# Fitting a minibinder to a DUF2493 protein

The surface this binder covers is a patch of helices and neighbouring loops on a DUF2493 domain-containing protein from Alphaproteobacteria. The binder is a helical miniprotein of 81 residues.

Target sequence: MRVLVCGGRDYGVVPRDLIRAPWGHYARQRAEDQIARLNRTLSERERPSVVIHGAAAGADEFARRWAKHNGVSDEPYPANWYPNGRAGGLDKAAGPNRNARMIAEGKPDLVIAFPGGKGTADMIRKARAAGIPVEIVEEKTP

Starting binder sequence: NIAELRDRIFKSMYNLYMRLFKLKRQGVEAPPDRTPDQLKARLNAIYAAAGDDEDSKRRALAQQKEVAKLIEELEEEAAAQ

Structure prediction before any mutation:
Amino acid sequence: MRVLVCGGRDYGVVPRDLIRAPWGHYARQRAEDQIARLNRTLSERERPSVVIHGAAAGADEFARRWAKHNGVSDEPYPANWYPNGRAGGLDKAAGPNRNARMIAEGKPDLVIAFPGGKGTADMIRKARAAGIPVEIVEEKTP
Amino acid sequence: NIAELRDRIFKSMYNLYMRLFKLKRQGVEAPPDRTPDQLKARLNAIYAAAGDDEDSKRRALAQQKEVAKLIEELEEEAAAQ
Repeated sequence: MRVLVCGGRDYGVVPRDLIRAPWGHYARQRAEDQIARLNRTLSERERPSVVIHGAAAGADEFARRWAKHNGVSDEPYPANWYPNGRAGGLDKAAGPNRNARMIAEGKPDLVIAFPGGKGTADMIRKARAAGIPVEIVEEKTP
Repeated sequence: NIAELRDRIFKSMYNLYMRLFKLKRQGVEAPPDRTPDQLKARLNAIYAAAGDDEDSKRRALAQQKEVAKLIEELEEEAAAQ
């Protein structure tokens, strides 16, 4: 089973200015809980043949680490944010175009979506339009 | 009790910091006196001014709620953009 993982760039991440803050333990605990949930979600199911991801920070990075730690191949799809170099400016369509390539070229059998923003919502929308099952992972209970 | 108020202050600071972090990443347009960086500076000042006594901590929590209202306004503006 080819599994595509998506989610926020902040999923499992402690922002730098919270590392030393007096309230930083909340950020560390949340990040640890997020990483543990991602690891559990991938480990509790039938072992994937490959983990497809967008090569970004957050959920993508922790999915890549899970794959390496568990002897599963990863298939990264980095966005081409600066097709003409930094002087040529940001391509605002790079994220959505990368998401489309992950579907068309990655051919996932399942998408697992962790909490995220517009990029994650775009991935969910594209996967459903392609008839690919989407499992949405909720961040919290009570 | 004072320990419970301190924990509430810390949890409030964490929550508001994360909301401002998200707003800054979105590049939200904000009034010049209420940018995400300026609201974070206000939160830092509220925390720094809070004393160890119960009344001081209750005042800090009330001031954090005032900043939270301004953050909510920015979040509403960001959603409309």

Every structure and effect here is a model's prediction, untested by experiment. Each mutant is made from the working design, the best binder so far, and compared with it. Mutations always refer to the binder.

## Along the binder's first two helices

Would lysine 11 to histidine, in the first helix, hurt binding? The starting design cannot be placed reliably on the target, so its contacts are unknown.

Result: Yes, it is predicted to hurt. The mutant's placement is also uncertain, leaving no structural explanation.

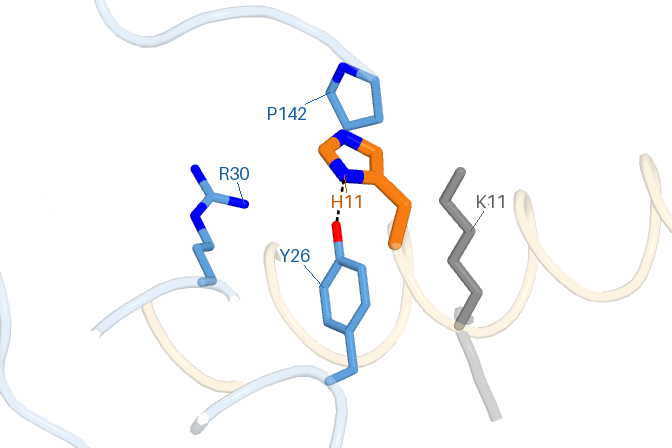
Lysine 11 to histidine, with the old side chain gray, the new one orange, and target Tyr26, Arg30 and Pro142 blue. Dashes in these pictures mark polar contacts in a single prediction; the text follows the consensus of the predictions, so the two can differ.

What is the verdict on methionine 13 to valine, in the first helix, with tyrosine 47 to phenylalanine, in the second?

Result: Unfavorable, with weaker predicted binding. There is again no dependable pose, and neither mutation can be singled out.

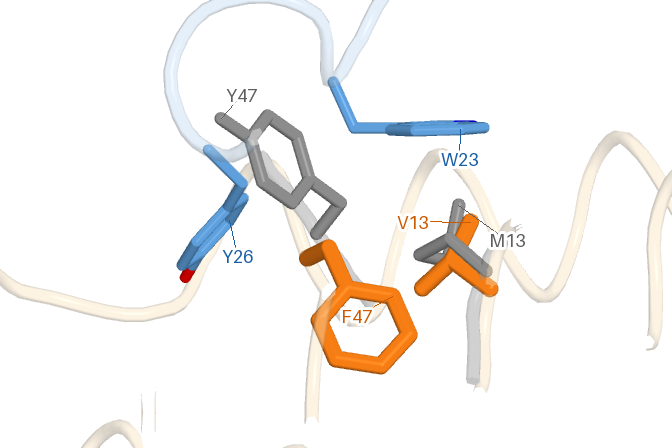
Tyrosine 47 to phenylalanine and methionine 13 to valine near target Trp23 and Tyr26, with the old binder overlaid on the new pose.

Is binding increased, decreased or unchanged by aspartate 7 to valine with asparagine 44 to leucine, again one in each helix?

Result: Decreased, in the model. With the binder still unplaced, the cause is unclear.

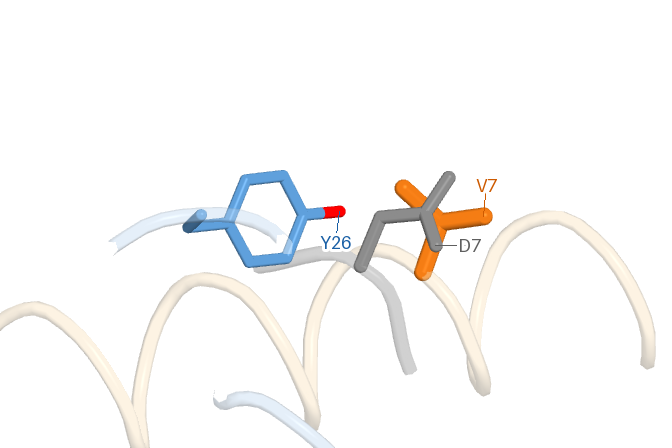
Aspartate 7 to valine beside target Tyr26.

Suppose you can afford only mutants that improve binding. Does aspartate 7 to glutamate with tyrosine 17 to histidine, both in the first helix, qualify?

Result: It qualifies; predicted binding rises sharply, and this becomes the working design. The binder now has a defined pose, in which its Glu7 hydrogen-bonds to target Tyr26 and its His17 rests against target Leu18 and Trp23. Glutamate's longer reach, histidine's smaller ring, or both may improve the fit.

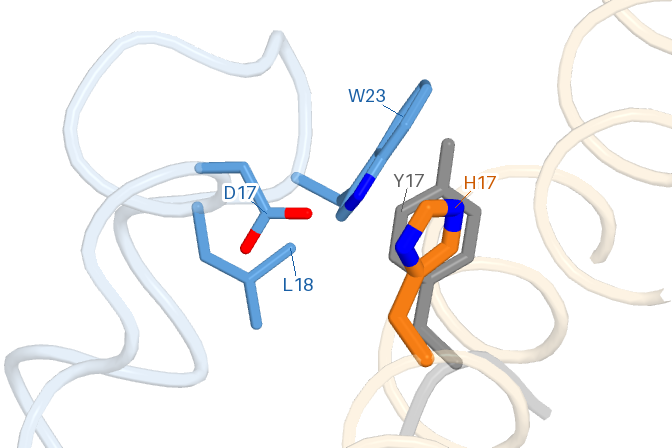
Tyrosine 17 to histidine among target Asp17, Leu18 and Trp23.

## Around the target's Trp23 and Tyr26

Binder Tyr14 touches target Trp23, Tyr26, Ala27 and Arg30, while binder Arg25, late in the same helix, lies near target Arg9. Is binding preserved, improved or reduced by tyrosine 14 to valine with arginine 25 to glutamate?

Result: Improved, by prediction, and both mutations carry forward. Binder Glu25 forms a salt bridge with target Arg9, and Val14 keeps the tyrosine's partners except target Arg30. Turning repulsion into attraction plausibly helps, though the pair does not separate the two effects.

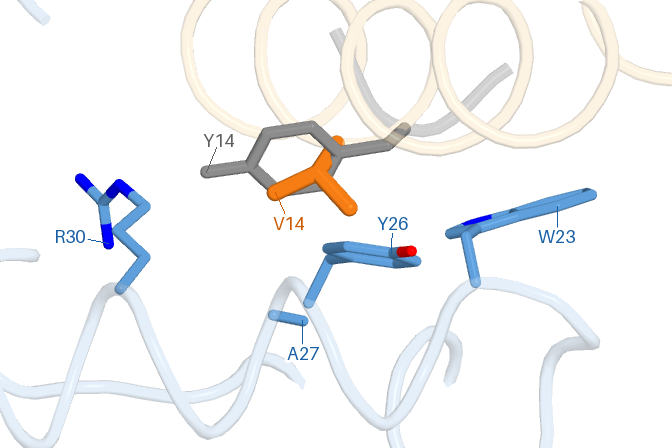
Tyrosine 14 to valine against target Trp23, Tyr26, Ala27 and Arg30.

Binder Phe10 and Tyr47 both lean on target Pro22 and Trp23, and Phe10 also reaches target Tyr26. Would phenylalanine 10 to glutamate with tyrosine 47 to phenylalanine hurt?

Result: Yes, binding is expected to weaken. Binder Phe47 keeps the same partners, but Glu10 loses target Pro22. A charge may sit poorly among these rings, and the missing tyrosine hydroxyl could also matter.

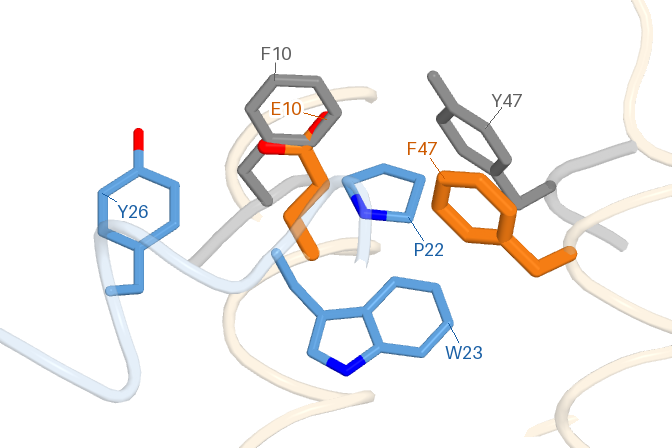
Phenylalanine 10 to glutamate and tyrosine 47 to phenylalanine with target Pro22, Trp23 and Tyr26.

Binder Met13 shares target Trp23 with binder Tyr47. What is the verdict on methionine 13 to valine with tyrosine 47 to valine?

Result: Unfavorable, with much weaker predicted binding. Both valines touch target Trp23, but position 47 no longer reaches target Pro22. Short, branched side chains probably cover this patch less well, and valine is a relatively poor helix former.

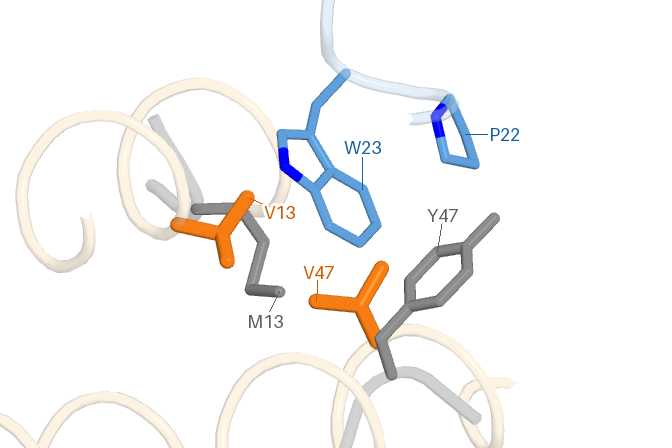
Tyrosine 47 to valine and methionine 13 to valine beside target Pro22 and Trp23.

Binder Glu7 now lies against target Tyr26, and His17 against target Leu18 and Trp23. Is binding increased, decreased or unchanged by glutamate 7 to phenylalanine with histidine 17 to isoleucine?

Result: Greatly decreased, in the model. Binder Phe7 finds no lasting partner, while Ile17 keeps the histidine's neighbours. The cost may lie in the lost contact or in replacing a flat, polar ring with a branched hydrocarbon.

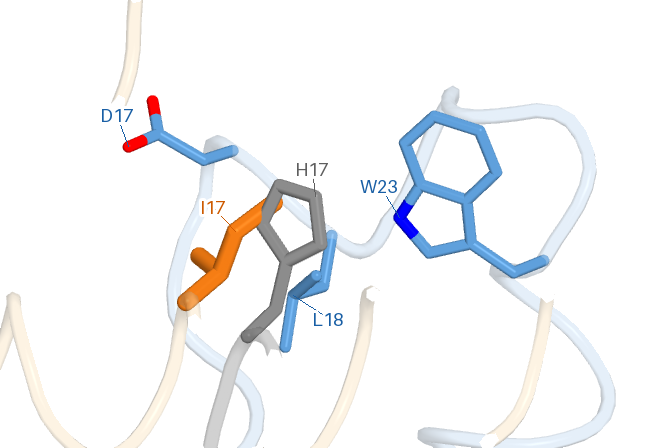
Histidine 17 to isoleucine among target Asp17, Leu18 and Trp23.

Binder Glu7 contacts target Tyr26, and the binder's terminal Gln81 only grazes target Lys118. Does glutamate 7 to isoleucine with glutamine 81 to serine merit a budget reserved for improvements?

Result: It does not; predicted binding is about flat, so neither mutation is kept. Binder Ile7 still meets target Tyr26, and Ser81 hydrogen-bonds to target Lys118. A bond from a flexible chain end may be worth little.

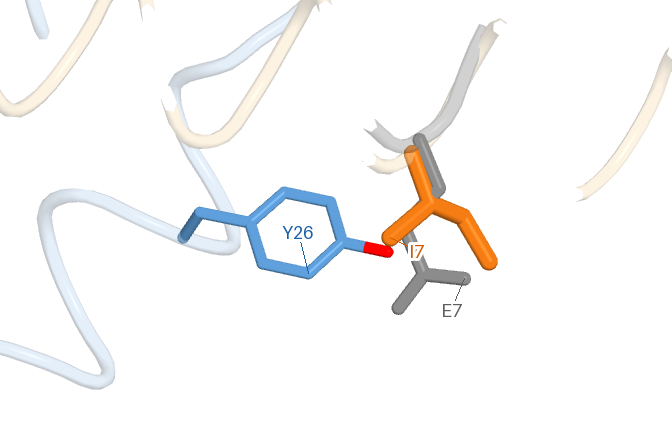
Glutamate 7 to isoleucine beside target Tyr26.

Binder Val14 sits against target Trp23, Tyr26 and Ala27. Is binding preserved, improved or reduced by valine 14 to phenylalanine?

Result: Improved, by prediction, and the mutation joins the working design. The ring keeps those partners and extends to target Arg30, probably filling space that valine leaves open. Elsewhere, binder Glu7 regains a hydrogen bond to target Tyr26, while binder Phe10 loses touch with that residue.

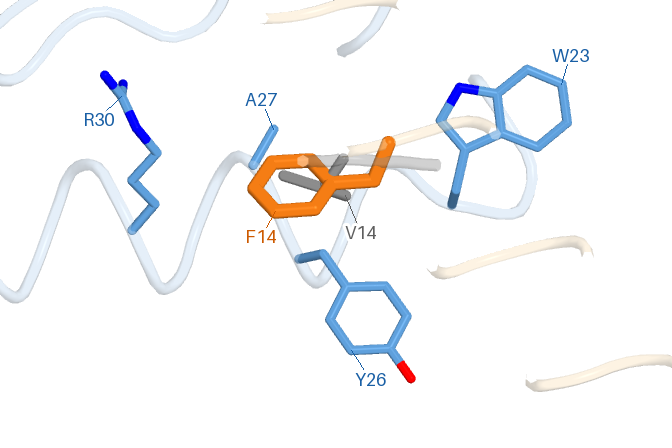
Valine 14 to phenylalanine against target Trp23, Tyr26, Ala27 and Arg30.

## From the target's Tyr26 to its Arg9 loop

Binder Lys22, in the first helix, touches target Asp10 and lies near the similarly charged target Arg30. Would lysine 22 to tyrosine hurt?

Result: Yes, it is predicted to hurt. The tyrosine keeps that contact, removes the repulsion and hydrogen-bonds to the backbone of target Gly117, so the contacts do not explain the loss. Perhaps a positive charge near target Asp10 is useful.

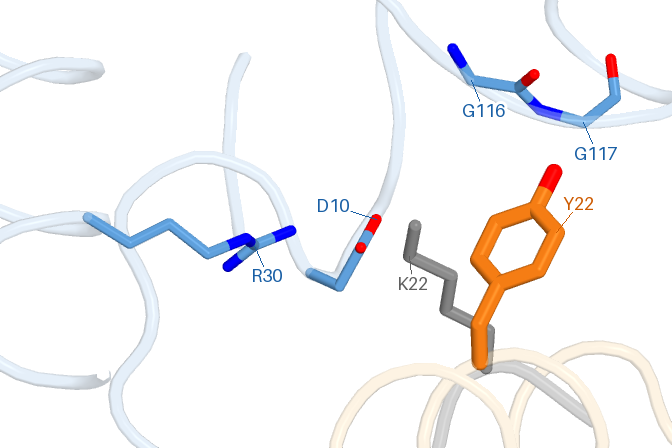
Lysine 22 to tyrosine with target Asp10, Arg30, Gly116 and Gly117.

Binder Lys11 lies along target Tyr26. What is the verdict on lysine 11 to isoleucine?

Result: Indifferent, with no real change predicted, so lysine stays. Isoleucine touches the same ring, suggesting that this contact does not need a charge.

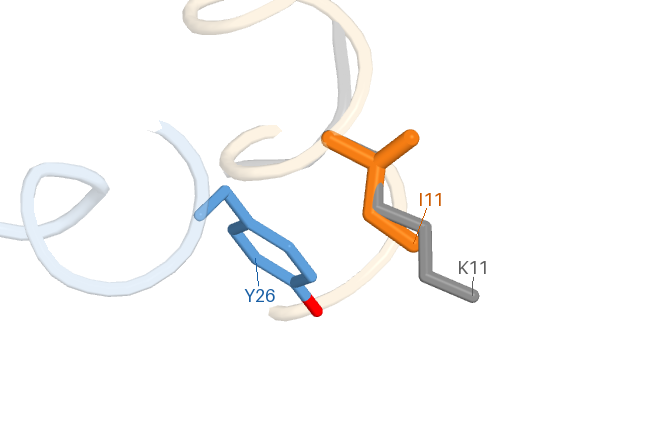
Lysine 11 to isoleucine beside target Tyr26.

Binder Phe14 contacts target Trp23, Tyr26, Ala27 and Arg30, and binder Glu25 pairs with target Arg9. Is binding increased, decreased or unchanged by phenylalanine 14 to lysine with glutamate 25 to isoleucine?

Result: Predicted binding is sharply decreased, and the binder can no longer be placed reliably. Losing aromatic packing and a salt bridge together is a likely cause.

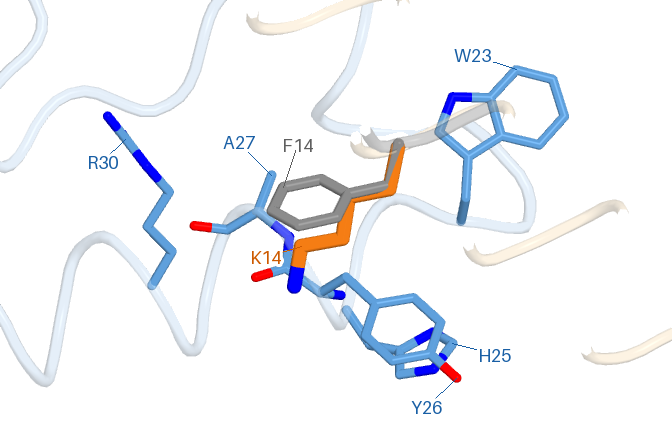
Phenylalanine 14 to lysine, overlaid on the earlier design's pose, with target Trp23, His25, Tyr26, Ala27 and Arg30.

Return to binder Lys11, against target Tyr26. If only gains are worth paying for, does lysine 11 to leucine qualify?

Result: It does not; computed binding is essentially level, and lysine remains. Leucine also meets target Tyr26, apparently serving no better than lysine's hydrocarbon stem.

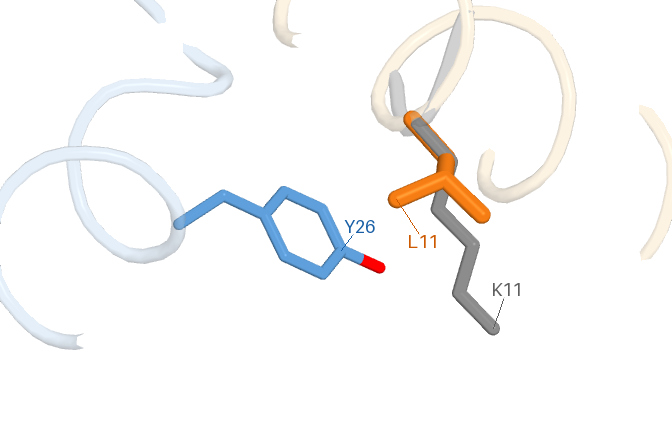
Lysine 11 to leucine beside target Tyr26.

Binder Glu25 bridges to target Arg9, and binder Tyr47 covers target Pro22 and Trp23. Is binding preserved, improved or reduced by glutamate 25 to arginine with tyrosine 47 to serine?

Result: Heavily reduced, in the model. Binder Arg25 brings positive charge against target Arg9, and Ser47 makes no consistent contact. Both probably cost something, despite a new salt bridge from binder Lys22 to target Asp10.

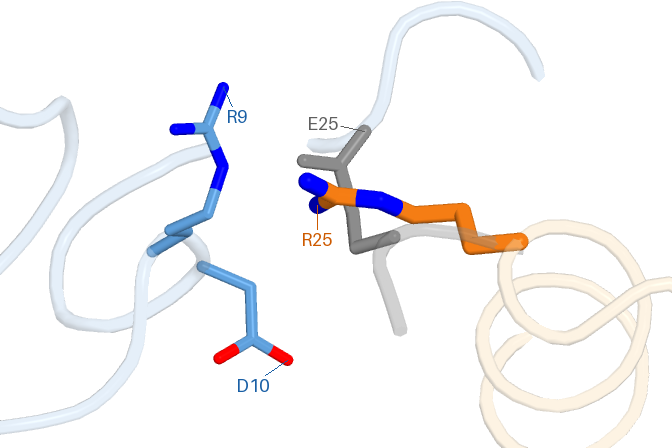
Glutamate 25 to arginine near target Arg9 and Asp10.

## Around the target's Pro15 and Leu18

In the first helix, binder Phe10 touches target Pro22 and Trp23, and binder Met18 touches target Pro15, Leu18 and Arg30. Would phenylalanine 10 to valine with methionine 18 to glycine hurt?

Result: Yes, it is predicted to hurt badly, and no trustworthy pose remains. Both mutations remove nonpolar bulk, and glycine may also loosen the helix.

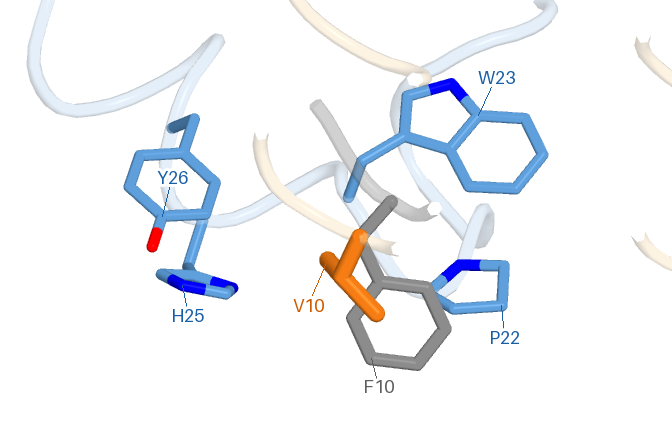
Phenylalanine 10 to valine with target Pro22, Trp23, His25 and Tyr26.

One turn beyond Met18, binder Phe21 lies on target Asp10, Val13 and Pro15. What is the verdict on methionine 18 to glutamate with phenylalanine 21 to arginine?

Result: Unfavorable, with far weaker binding expected. Salt bridges join binder Glu18 to target Arg30 and binder Arg21 to target Asp10, although the new arginine also approaches target Arg30. These charge pairs probably cannot repay the lost packing and the cost of shedding water.

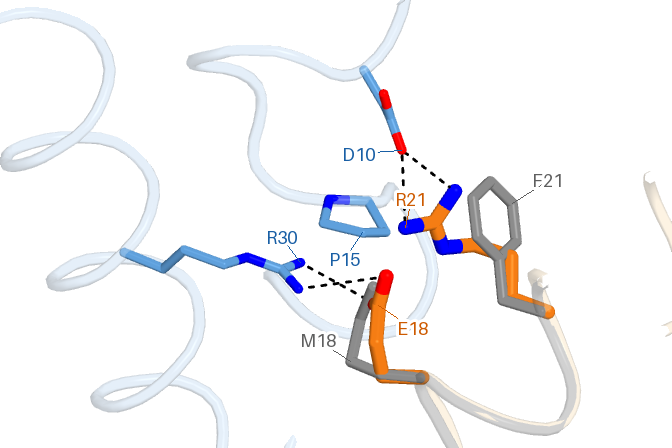
Phenylalanine 21 to arginine and methionine 18 to glutamate near target Asp10, Pro15 and Arg30, with the old binder overlaid on the new pose.

Binder Phe14 spans target Trp23 to Arg30, while binder Phe21 covers the target's Pro15 loop. Is binding increased, decreased or unchanged by phenylalanine 14 to tryptophan with phenylalanine 21 to leucine?

Result: Greatly decreased, by prediction, and the placement becomes uncertain. Tryptophan may be too bulky, or leucine too small, but there are no reliable contacts to settle it.

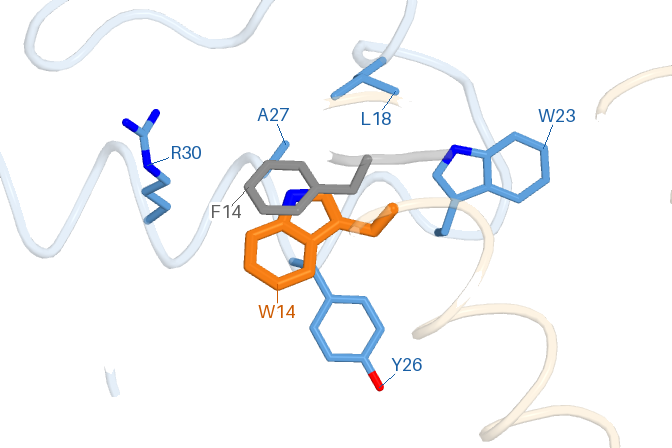
Phenylalanine 14 to tryptophan with target Leu18, Trp23, Tyr26, Ala27 and Arg30.

## The whole interface

The best design overall carries aspartate 7 to glutamate, tyrosine 14 to phenylalanine (by way of valine), tyrosine 17 to histidine and arginine 25 to glutamate. It is predicted to bind far better than the start, with a confidently modelled interface.

Final binder sequence: NIAELRERIFKSMFNLHMRLFKLKEQGVEAPPDRTPDQLKARLNAIYAAAGDDEDSKRRALAQQKEVAKLIEELEEEAAAQ

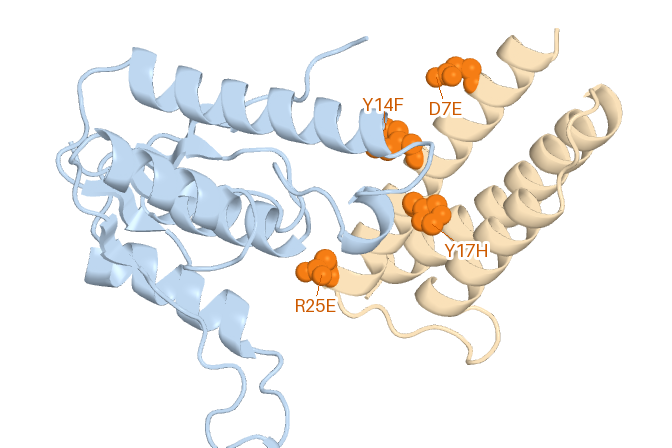
The final complex, with the target pale blue, the binder pale orange and side chains that differ from the start as orange spheres.

The predictions favor a binder that surrounds target Trp23 with large side chains: Phe10, Met13, Phe14 and His17 from the first helix, and Tyr47 from the second. Binder Met18 and Phe21 extend this largely nonpolar face over target Pro15. The clearest preference is for phenylalanine over valine at position 14; the others rest on paired mutations.

Around that face, the predictions favor binder Glu7 reaching target Tyr26, Lys22 near target Asp10, and an acid at position 25 facing target Arg9. Binder Glu29 and Lys40 form salt bridges with target Lys92 and Asp17, respectively, though no mutant probes them. Position 11 accepts lysine, isoleucine or leucine about equally, while histidine fares worse in the starting design.

The predictions argue against shrinking or charging the nonpolar face, even to gain salt bridges, and against placing a positive charge opposite target Arg9.